# Nanobody variants against toxin CcdB

Target, toxin CcdB from Caulobacteraceae: MGDASRTHRPVRHLWRRPPQLVIRQFDIIENPSPRSRQIAPYLVLVQSHLYDEGPTAVVAPLLDMPEPARVTRVSLSVQFDGKPYLLMLSELGSVERRTLGRSLGSLRDREDDIRRALDRLFTGF

Starting nanobody, numbered sequentially: QVQLQESGGGLVQPGGSLRLSCAASGFNFDFEYMNWVRQAPEKGLEWVSAIFRSAGLRYYKDSVKGRFTVSRDNAKNTLYLQMNSLKPEDAAQYYCAKANLYTDDDYDYRGQGTQVTVSS

The two are predicted to dock like this:
Amino acid sequence: MGDASRTHRPVRHLWRRPPQLVIRQFDIIENPSPRSRQIAPYLVLVQSHLYDEGPTAVVAPLLDMPEPARVTRVSLSVQFDGKPYLLMLSELGSVERRTLGRSLGSLRDREDDIRRALDRLFTGF
Amino acid sequence: QVQLQESGGGLVQPGGSLRLSCAASGFNFDFEYMNWVRQAPEKGLEWVSAIFRSAGLRYYKDSVKGRFTVSRDNAKNTLYLQMNSLKPEDAAQYYCAKANLYTDDDYDYRGQGTQVTVSS
């Protein structure tokens, strides 16, 4: 895990044995659970890189927009692949890092909003 | 310890309505996400609907949107599924189940189910 030599492999080898992909804080990843994917198709890595060496990763779910639509002070409406999703920060989870696949995108451009929502969740302010 | 008991199924004509109930005990119902799933003969389990904790966020499989409504009464530890405009393809054994957003083991905690039959 985190082997630097694997992150330097040429992209043209992806069709056989692709190199391990680096995932970063705020990356969007497919939910590895097929059944959970029906409500939460994606997960967002919220864990700082300082803790990337462990066997677990702290994530928040990207949910399909609920019916009726509702956004709380501890969730965000975000756009991904042309469609709105609900990032539900009150529903943090811990998943086994080895089950996470490649990054499909990033919510890094929403970092300030995410951090503000996490502050509200943990401090009440 | 977890106990889930579905009821309210029956025989109905196409276009009819049924209301399913799921009585829950042995866990903190208020805290749990709840699913409705169904299984037709010789088919796998199909997810139908989910409802989140006290927030009331509701989710539906596309084929049932606008026809089915999931709800919960936390004071009674009961989950409901109001099914309107029923179609033959809705015929199945219906189960309620605890939900988890990160693993597939949430269906380990489901009841015995209730049969919905839609026929002429």
């Amino acid at each position: 895990m985190g082997d630097a030599s694997r992150t330097h492999r040429p992209v043209r080898h992806l069709w056989r044995r692709p190199p391990q992909l680096v995932i970063r804080q705020f990356d969007i990843i497919e939910n590895p659970s097929p059944r959970s994917r029906q409500i939460a198709p994606y997960l967002v890595l919220v864990q700082s890189h300082l803790y990337d060496e462990g066997p677990t990763a702290v994530v928040a779910p990207l949910l399909d927009m609920p019916e009726p639509a509702r956004v709380t002070r501890v969730s965000l409406s975000v756009q991904f692949d042309g469609k709105p999703y609900l990032l539900m920060l009150s529903e943090l989870g811990s998943v086994e890092r080895r089950t996470l696949g490649r990054s499909l995108g990033s919510l890094r451009d929403r970092e300030d909003d995410i951090r503000r929502a996490l502050d509200r969740l943990f401090t009440g302010f | 310890q977890v106990q889930l008991q579905e009821s309210g199924g029956g025989l109905v004509q196409p276009g009819g309505s049924l209301r399913l109930s799921c009585a829950a005990s042995g866990f903190n119902f208020d805290f749990e996400y709840m699913n409705w799933v169904r299984q037709a003969p010789e088919k796998g389990l199909e997810w139908v609907s989910a409802i989140f904790r006290s927030a009331g966020l509701r989710y539906y499989k596309d084929s049932v949107k606008g026809r089915f409504t999931v709800s919960r009464d936390n004071a009674k530890n009961t989950l409901y599924l109001q099914m309107n405009s029923l179609k033959p393809e809705d015929a199945a054994q219906y189960y309620c189940a605890k939900a988890n957003l990160y693993t597939d083991d949430d269906y380990d905690y489901r009841g015995q189910g209730t049969q919905v039959t839609v026929s002429s």

All structures and binding effects here are model predictions, and experiments might show otherwise.

## 1. F52M/Y59I

The CDR2 pair F52M/Y59I was predicted to bind better than the start and became the current lead. M52 kept target L63 but left I39. I59 held the target's hydrophobic I39, L63 and P66, without tyrosine's hydrogen bond to the D64 backbone. These losses did not explain the gain, and neither mutation was tested alone.

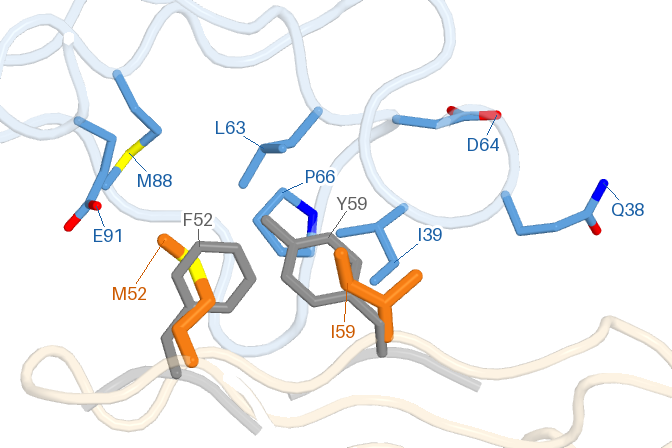
F52M/Y59I near target I39, L63 and P66, with old side chains gray, new ones orange and target residues blue. The close-ups each come from a single predicted structure, whose polar contacts are dashed; the text counts only contacts that most of the models share.

## 2. R58V/I59F

R58V/I59F, also in CDR2, was predicted to be tolerated, leaving the lead unchanged. V58 preserved the main-chain hydrogen bond with target E67, which does not require arginine's charge. F59 covered the same hydrophobic residues as isoleucine.

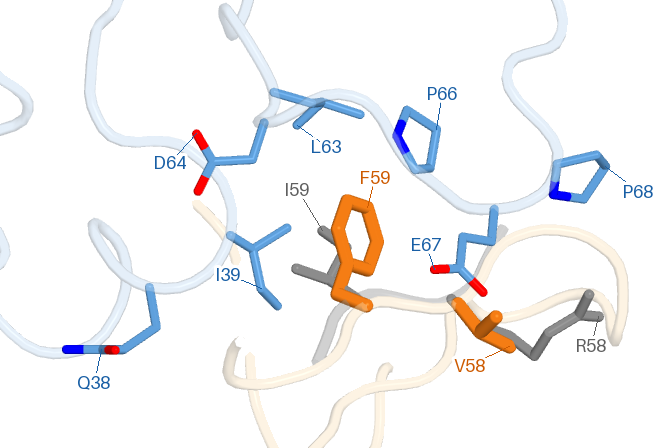
R58V/I59F beside target I39, L63, P66 and E67.

## 3. R58W/D104M

R58W/D104M was predicted to be severely damaging. W58 lost the bond to target E67. In CDR3, D104 had hydrogen-bonded to target R35 and S36, whereas methionine only lay against P32, S33 and P34. Either loss of polar anchoring could have contributed.

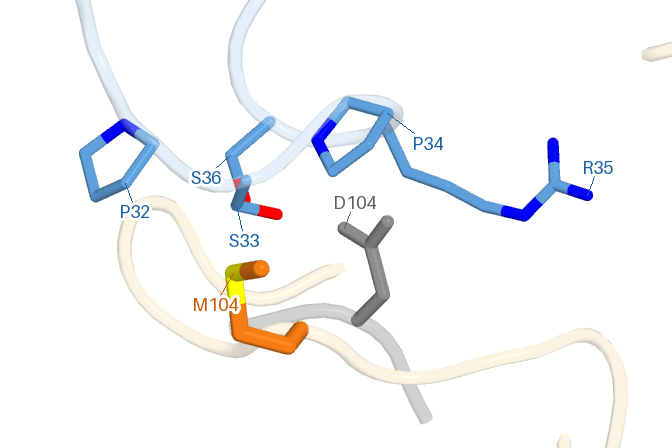
D104M alongside target P32 through S36.

## 4. I59L/Y102L/T103Y

I59L/Y102L/T103Y was predicted to bind more weakly than the lead. In CDR3, Y102 had sat among target L43, V59, L92, G93 and V95, hydrogen-bonding to the E91 and G93 backbone. The smaller leucine reached only target P61. Y103 picked up target V95, apparently without compensating, and binder L59 lost target L63.

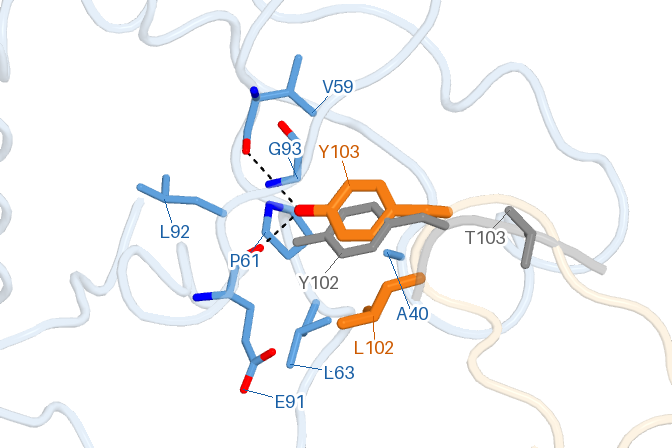
Y102L/T103Y near target V59, P61 and G93, with the old binder overlaid on the new pose.

## 5. R53S/S54N/L101K

R53S/S54N/L101K was computed to be highly unfavorable, and the binder could not be placed reliably. In the lead, CDR2's R53 formed a salt bridge with target E91, S54 had no stable contact, and CDR3's L101 touched target I39, P61 and E91. Removing the bridge or putting a charge in that partly nonpolar site may have been responsible.

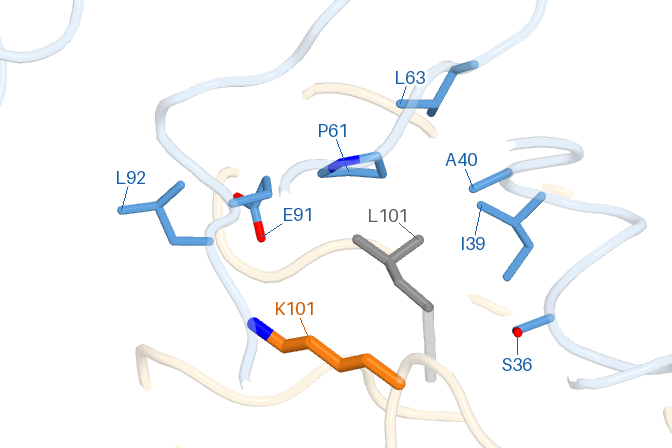
L101K among target I39, P61, L63 and E91.

## 6. L101D/Y102T

Much weaker binding was predicted for L101D/Y102T, again without a trustworthy pose. The pair removed large hydrophobic side chains from CDR3, and aspartate may also have been repelled by target E91.

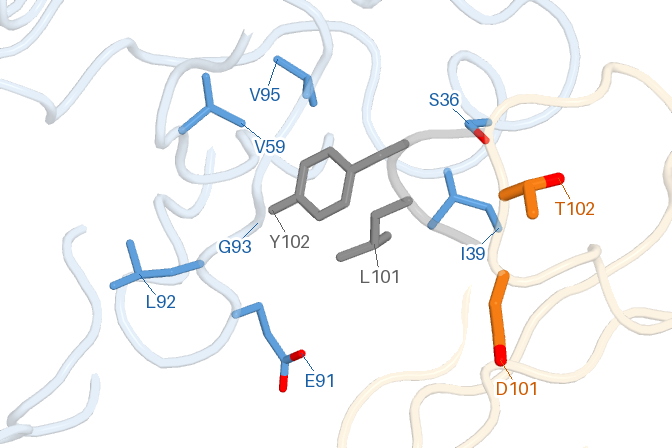
L101D/Y102T overlaid on the earlier pose, near target I39, E91 and V95.

## 7. L57V/Y102F

L57V/Y102F was computed to be roughly neutral and was not kept. In CDR2, V57 retained target P66 and exchanged P68 and M88 for L86. F102 lost tyrosine's bonds to target E91 and G93 but filled the same pocket, suggesting that the ring mattered more than the hydroxyl.

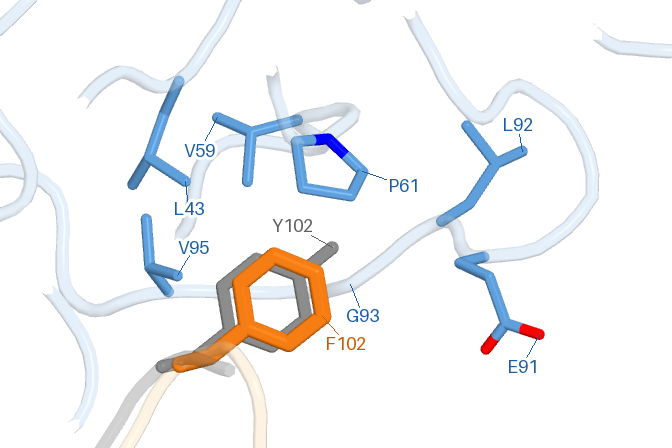
Y102F among target L43, V59, L92 and V95.

## 8. S54N/N100V/Y109Q

S54N/N100V/Y109Q was predicted to bind worse. In CDR3, N100 had bonded through its backbone to target S36, which valine merely grazed. Binder T103 and D104 also lost bonds to that serine, hinting at a shifted loop. Binder positions 54 and 109 had no lasting contact before or after, though indirect effects remained possible.

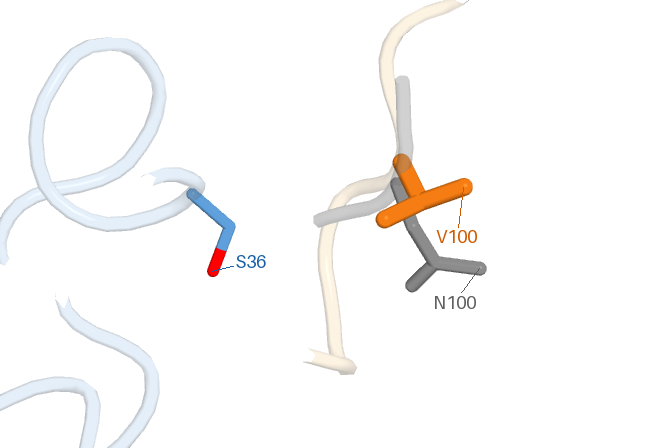
N100V next to target S36.

## 9. I59W

The single mutation I59W was predicted to be advantageous and entered the current lead. Tryptophan kept target I39, L63 and P66, and added packing and a backbone hydrogen bond at D64. Its broad ring and NH donor probably suited a hydrophobic patch edged by exposed backbone. Meanwhile, binder D104 traded bonds with target S36 for bonding to S33.

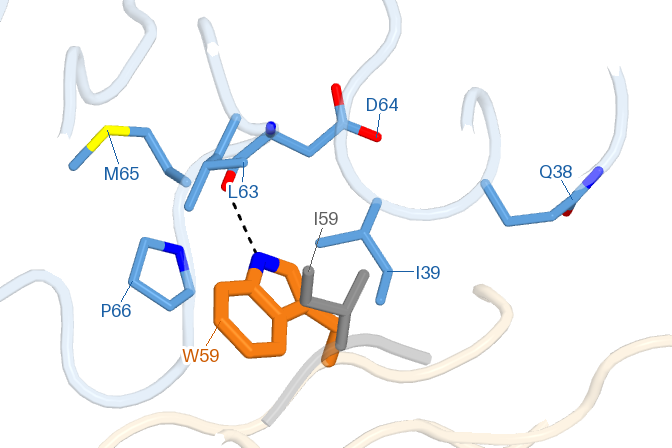
I59W against target I39, L63, D64 and P66.

## 10. M52F/L101F

Predicted binding hardly changed with M52F/L101F, so the lead stood. M52 had by now no steady partner, and F52 only brushed target T72 and M88. F101 added target A40 and L63 to leucine's contacts, but W59 lost packing on target I39 and D64, possibly an offsetting cost.

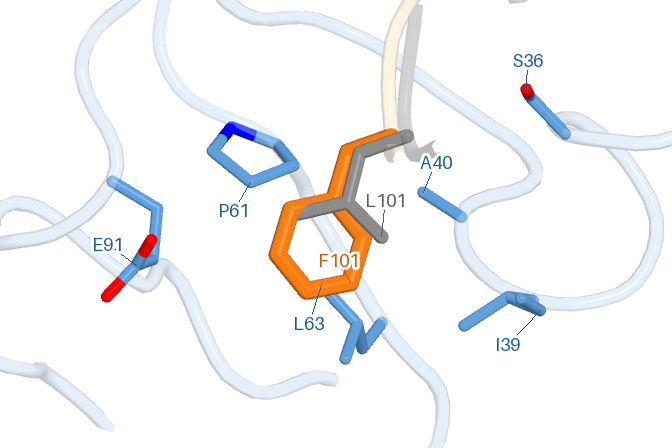
L101F near target A40, P61, L63 and E91.

## 11. Y33K/Y102K

Y33K/Y102K was predicted to be very damaging, with no dependable placement on the target. CDR1's Y33 had touched and hydrogen-bonded to target E91, while Y102 had filled the hydrophobic pocket. Burying lysine in that pocket would probably be costly, although this step did not separate the mutations.

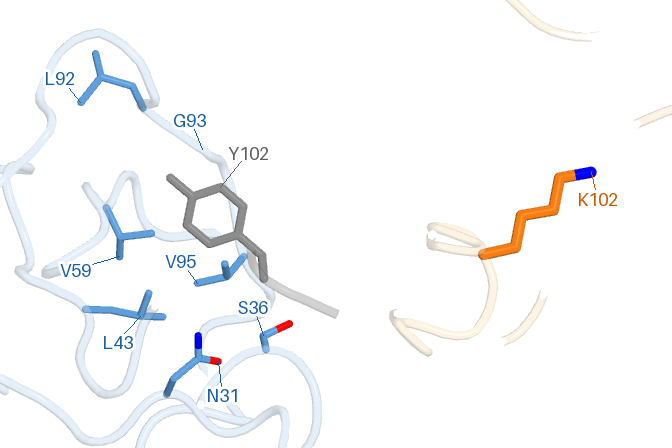
Y102K superposed on the earlier pose, near target L43, V59 and V95.

## 12. Y102T

On its own, Y102T was computed to be unfavorable. Threonine touched target P61 and bonded through its backbone to S33, but gave up tyrosine's pocket contacts and its bonds to target E91 and G93. It seemed too short to replace the ring.

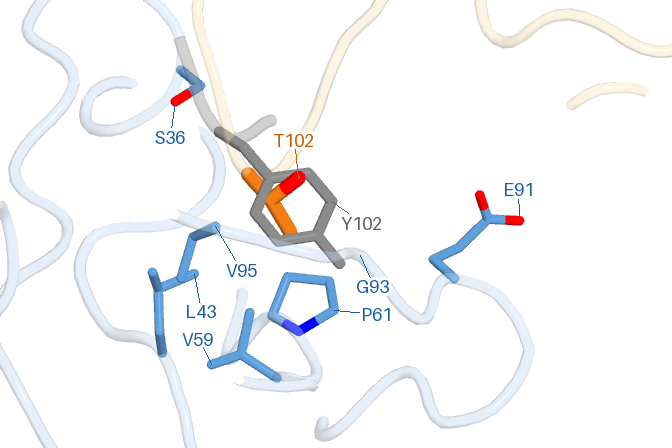
Y102T beside target L43, V59, P61 and V95.

## 13. Y102F/D105F

The CDR3 pair Y102F/D105F was predicted to be tolerated, without displacing the lead. Phenylalanine again preserved the pocket packing at binder position 102. F105 rested against target R35, where D105 had made a backbone hydrogen bond, and binder R58 and Y60 lost their contacts with target E67.

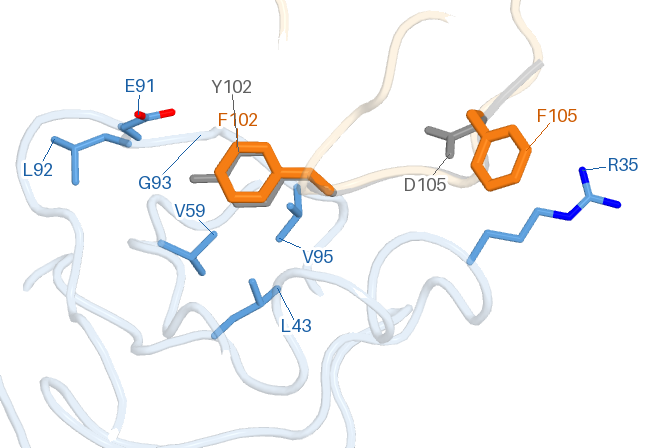
Y102F/D105F with target R35, L43, V59 and V95.

## 14. R58Y/Y102L/T103L

R58Y/Y102L/T103L was predicted to bind far worse. Y58 kept the main-chain bond with target E67, but L102 fell short of target L43, V59 and V95. L103 lost threonine's backbone bonds to target S33 and S36. An underfilled pocket and a loosened CDR3 plausibly compounded each other.

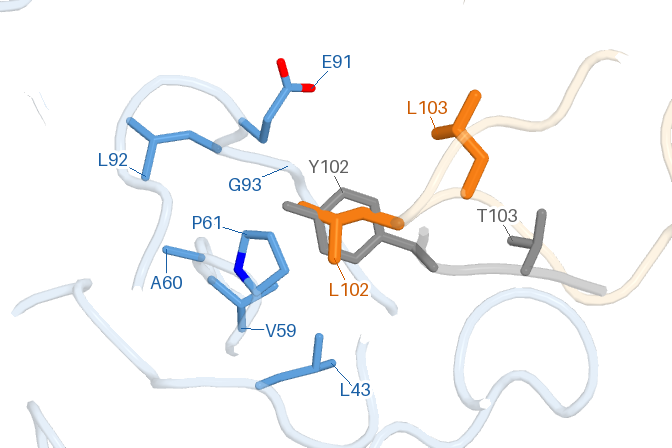
Y102L/T103L near target V59, P61, L92 and G93.

## 15. W59Y/T103S

Though conservative, W59Y/T103S was computed to be unfavorable. Y59 reproduced tryptophan's contacts, including the bond to target D64, while S103 kept its backbone bond to target S36 but lost S33. The smaller ring or the missing threonine methyl could have mattered, but the contacts did not settle which.

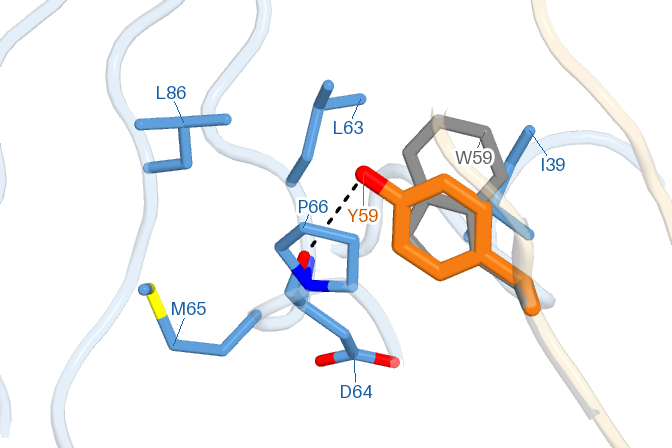
W59Y against target I39, L63, D64 and P66.

## 16. R58H/D104I/Y107I

Weaker binding was predicted for R58H/D104I/Y107I. H58 stayed bonded to target E67. I104 lay against target P32 and T99, losing aspartate's hydrogen bonds to S33 and R35, and CDR3's I107 lost tyrosine's packing on target R35. As in step 3, a nonpolar residue at binder position 104 seemed poorly matched to this polar stretch.

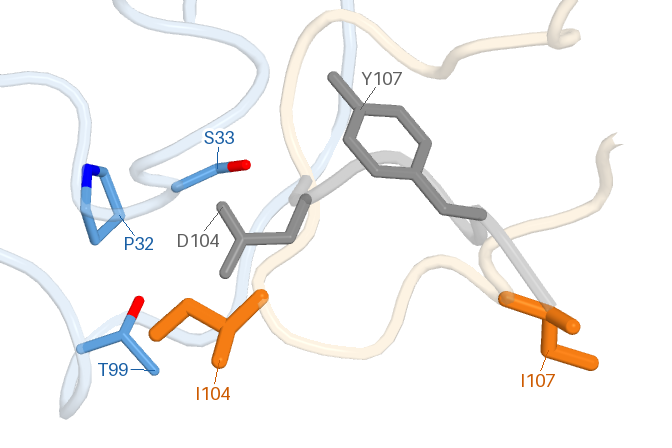
D104I/Y107I near target P32, S33 and T99, with the old binder overlaid on the new pose.

## 17. Y33F/A99L/L101F

Y33F/A99L/L101F was predicted to bind more tightly and became the current lead. F33 lost its hydrogen bond to target E91 but still touched it, along with M88. In CDR3, L99 reached target I39, where alanine had made no stable contact. F101 left target I39 and gained A40 and L63. Broader hydrophobic coverage was a likely reason, though no single mutation could be credited, and L101F had been part of a neutral pair in step 10.

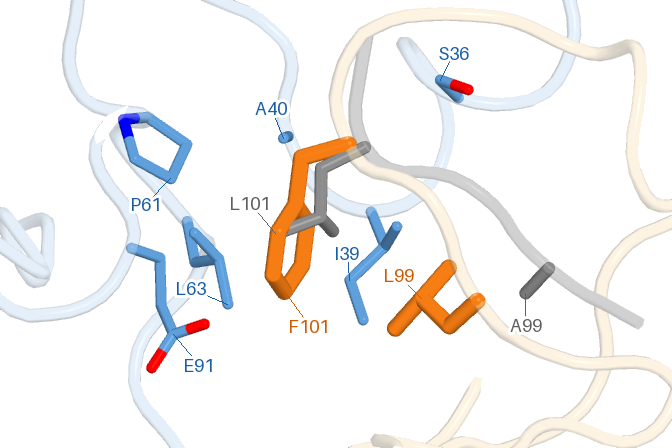
A99L/L101F among target I39, A40, P61 and L63.

## 18. F101T

F101T was predicted to be damaging and was not kept. Phenylalanine had contacted target A40, P61, L63 and E91, with a backbone bond to N31. Threonine only skimmed target S36, supporting a need for hydrophobic bulk here.

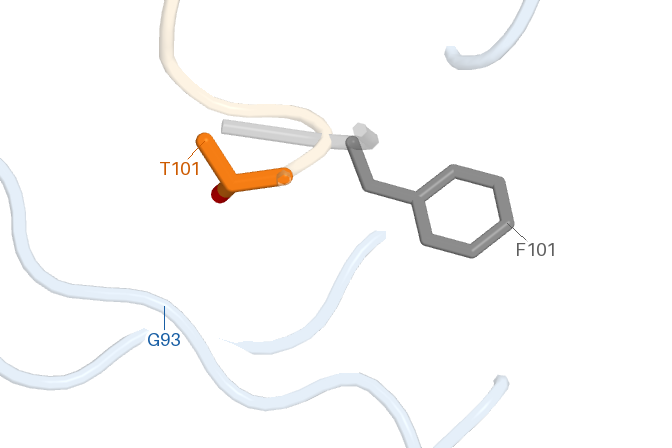
F101T near target G93, with the old binder overlaid on the new pose.

## What the predictions favored

The best design came from step 17. It carried Y33F/F52M/Y59W/A99L/L101F and was predicted to bind far better than the start, with a confidently modelled interface.

Its sequence: QVQLQESGGGLVQPGGSLRLSCAASGFNFDFEFMNWVRQAPEKGLEWVSAIMRSAGLRWYKDSVKGRFTVSRDNAKNTLYLQMNSLKPEDAAQYYCAKLNFYTDDDYDYRGQGTQVTVSS

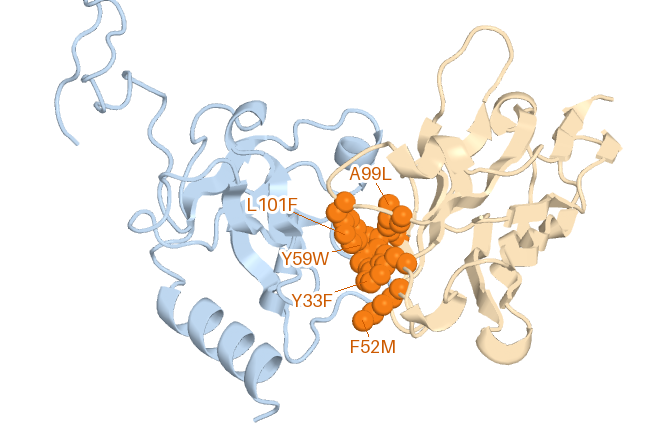
The final complex, with the target pale blue, the binder pale orange and side chains that differ from the start as orange spheres.

The predictions favored a hydrophobic core in CDR3. Binder position 102 did best with tyrosine or phenylalanine in the pocket lined by target L43, V59, L92 and V95, and position 101 with leucine or phenylalanine over target P61. In CDR2, tryptophan was preferred at 59, spanning target I39, L63 and P66 while bonding to the D64 backbone. Binder F33 and L99 extended the nonpolar surface, though they were tested only together with F101.

Around that core, the best designs kept polar anchors: binder R53 paired with target E91, the backbone of binder 58 with target E67, and binder N100, T103 and D104 along target S33 to S36, with binder Y107 against target R35. The predictions argued most directly against small polar residues at binder 101 and 102. Combined mutations also cautioned against charges at either position, leucine at 102, and nonpolar replacements at 100, 103 and 104.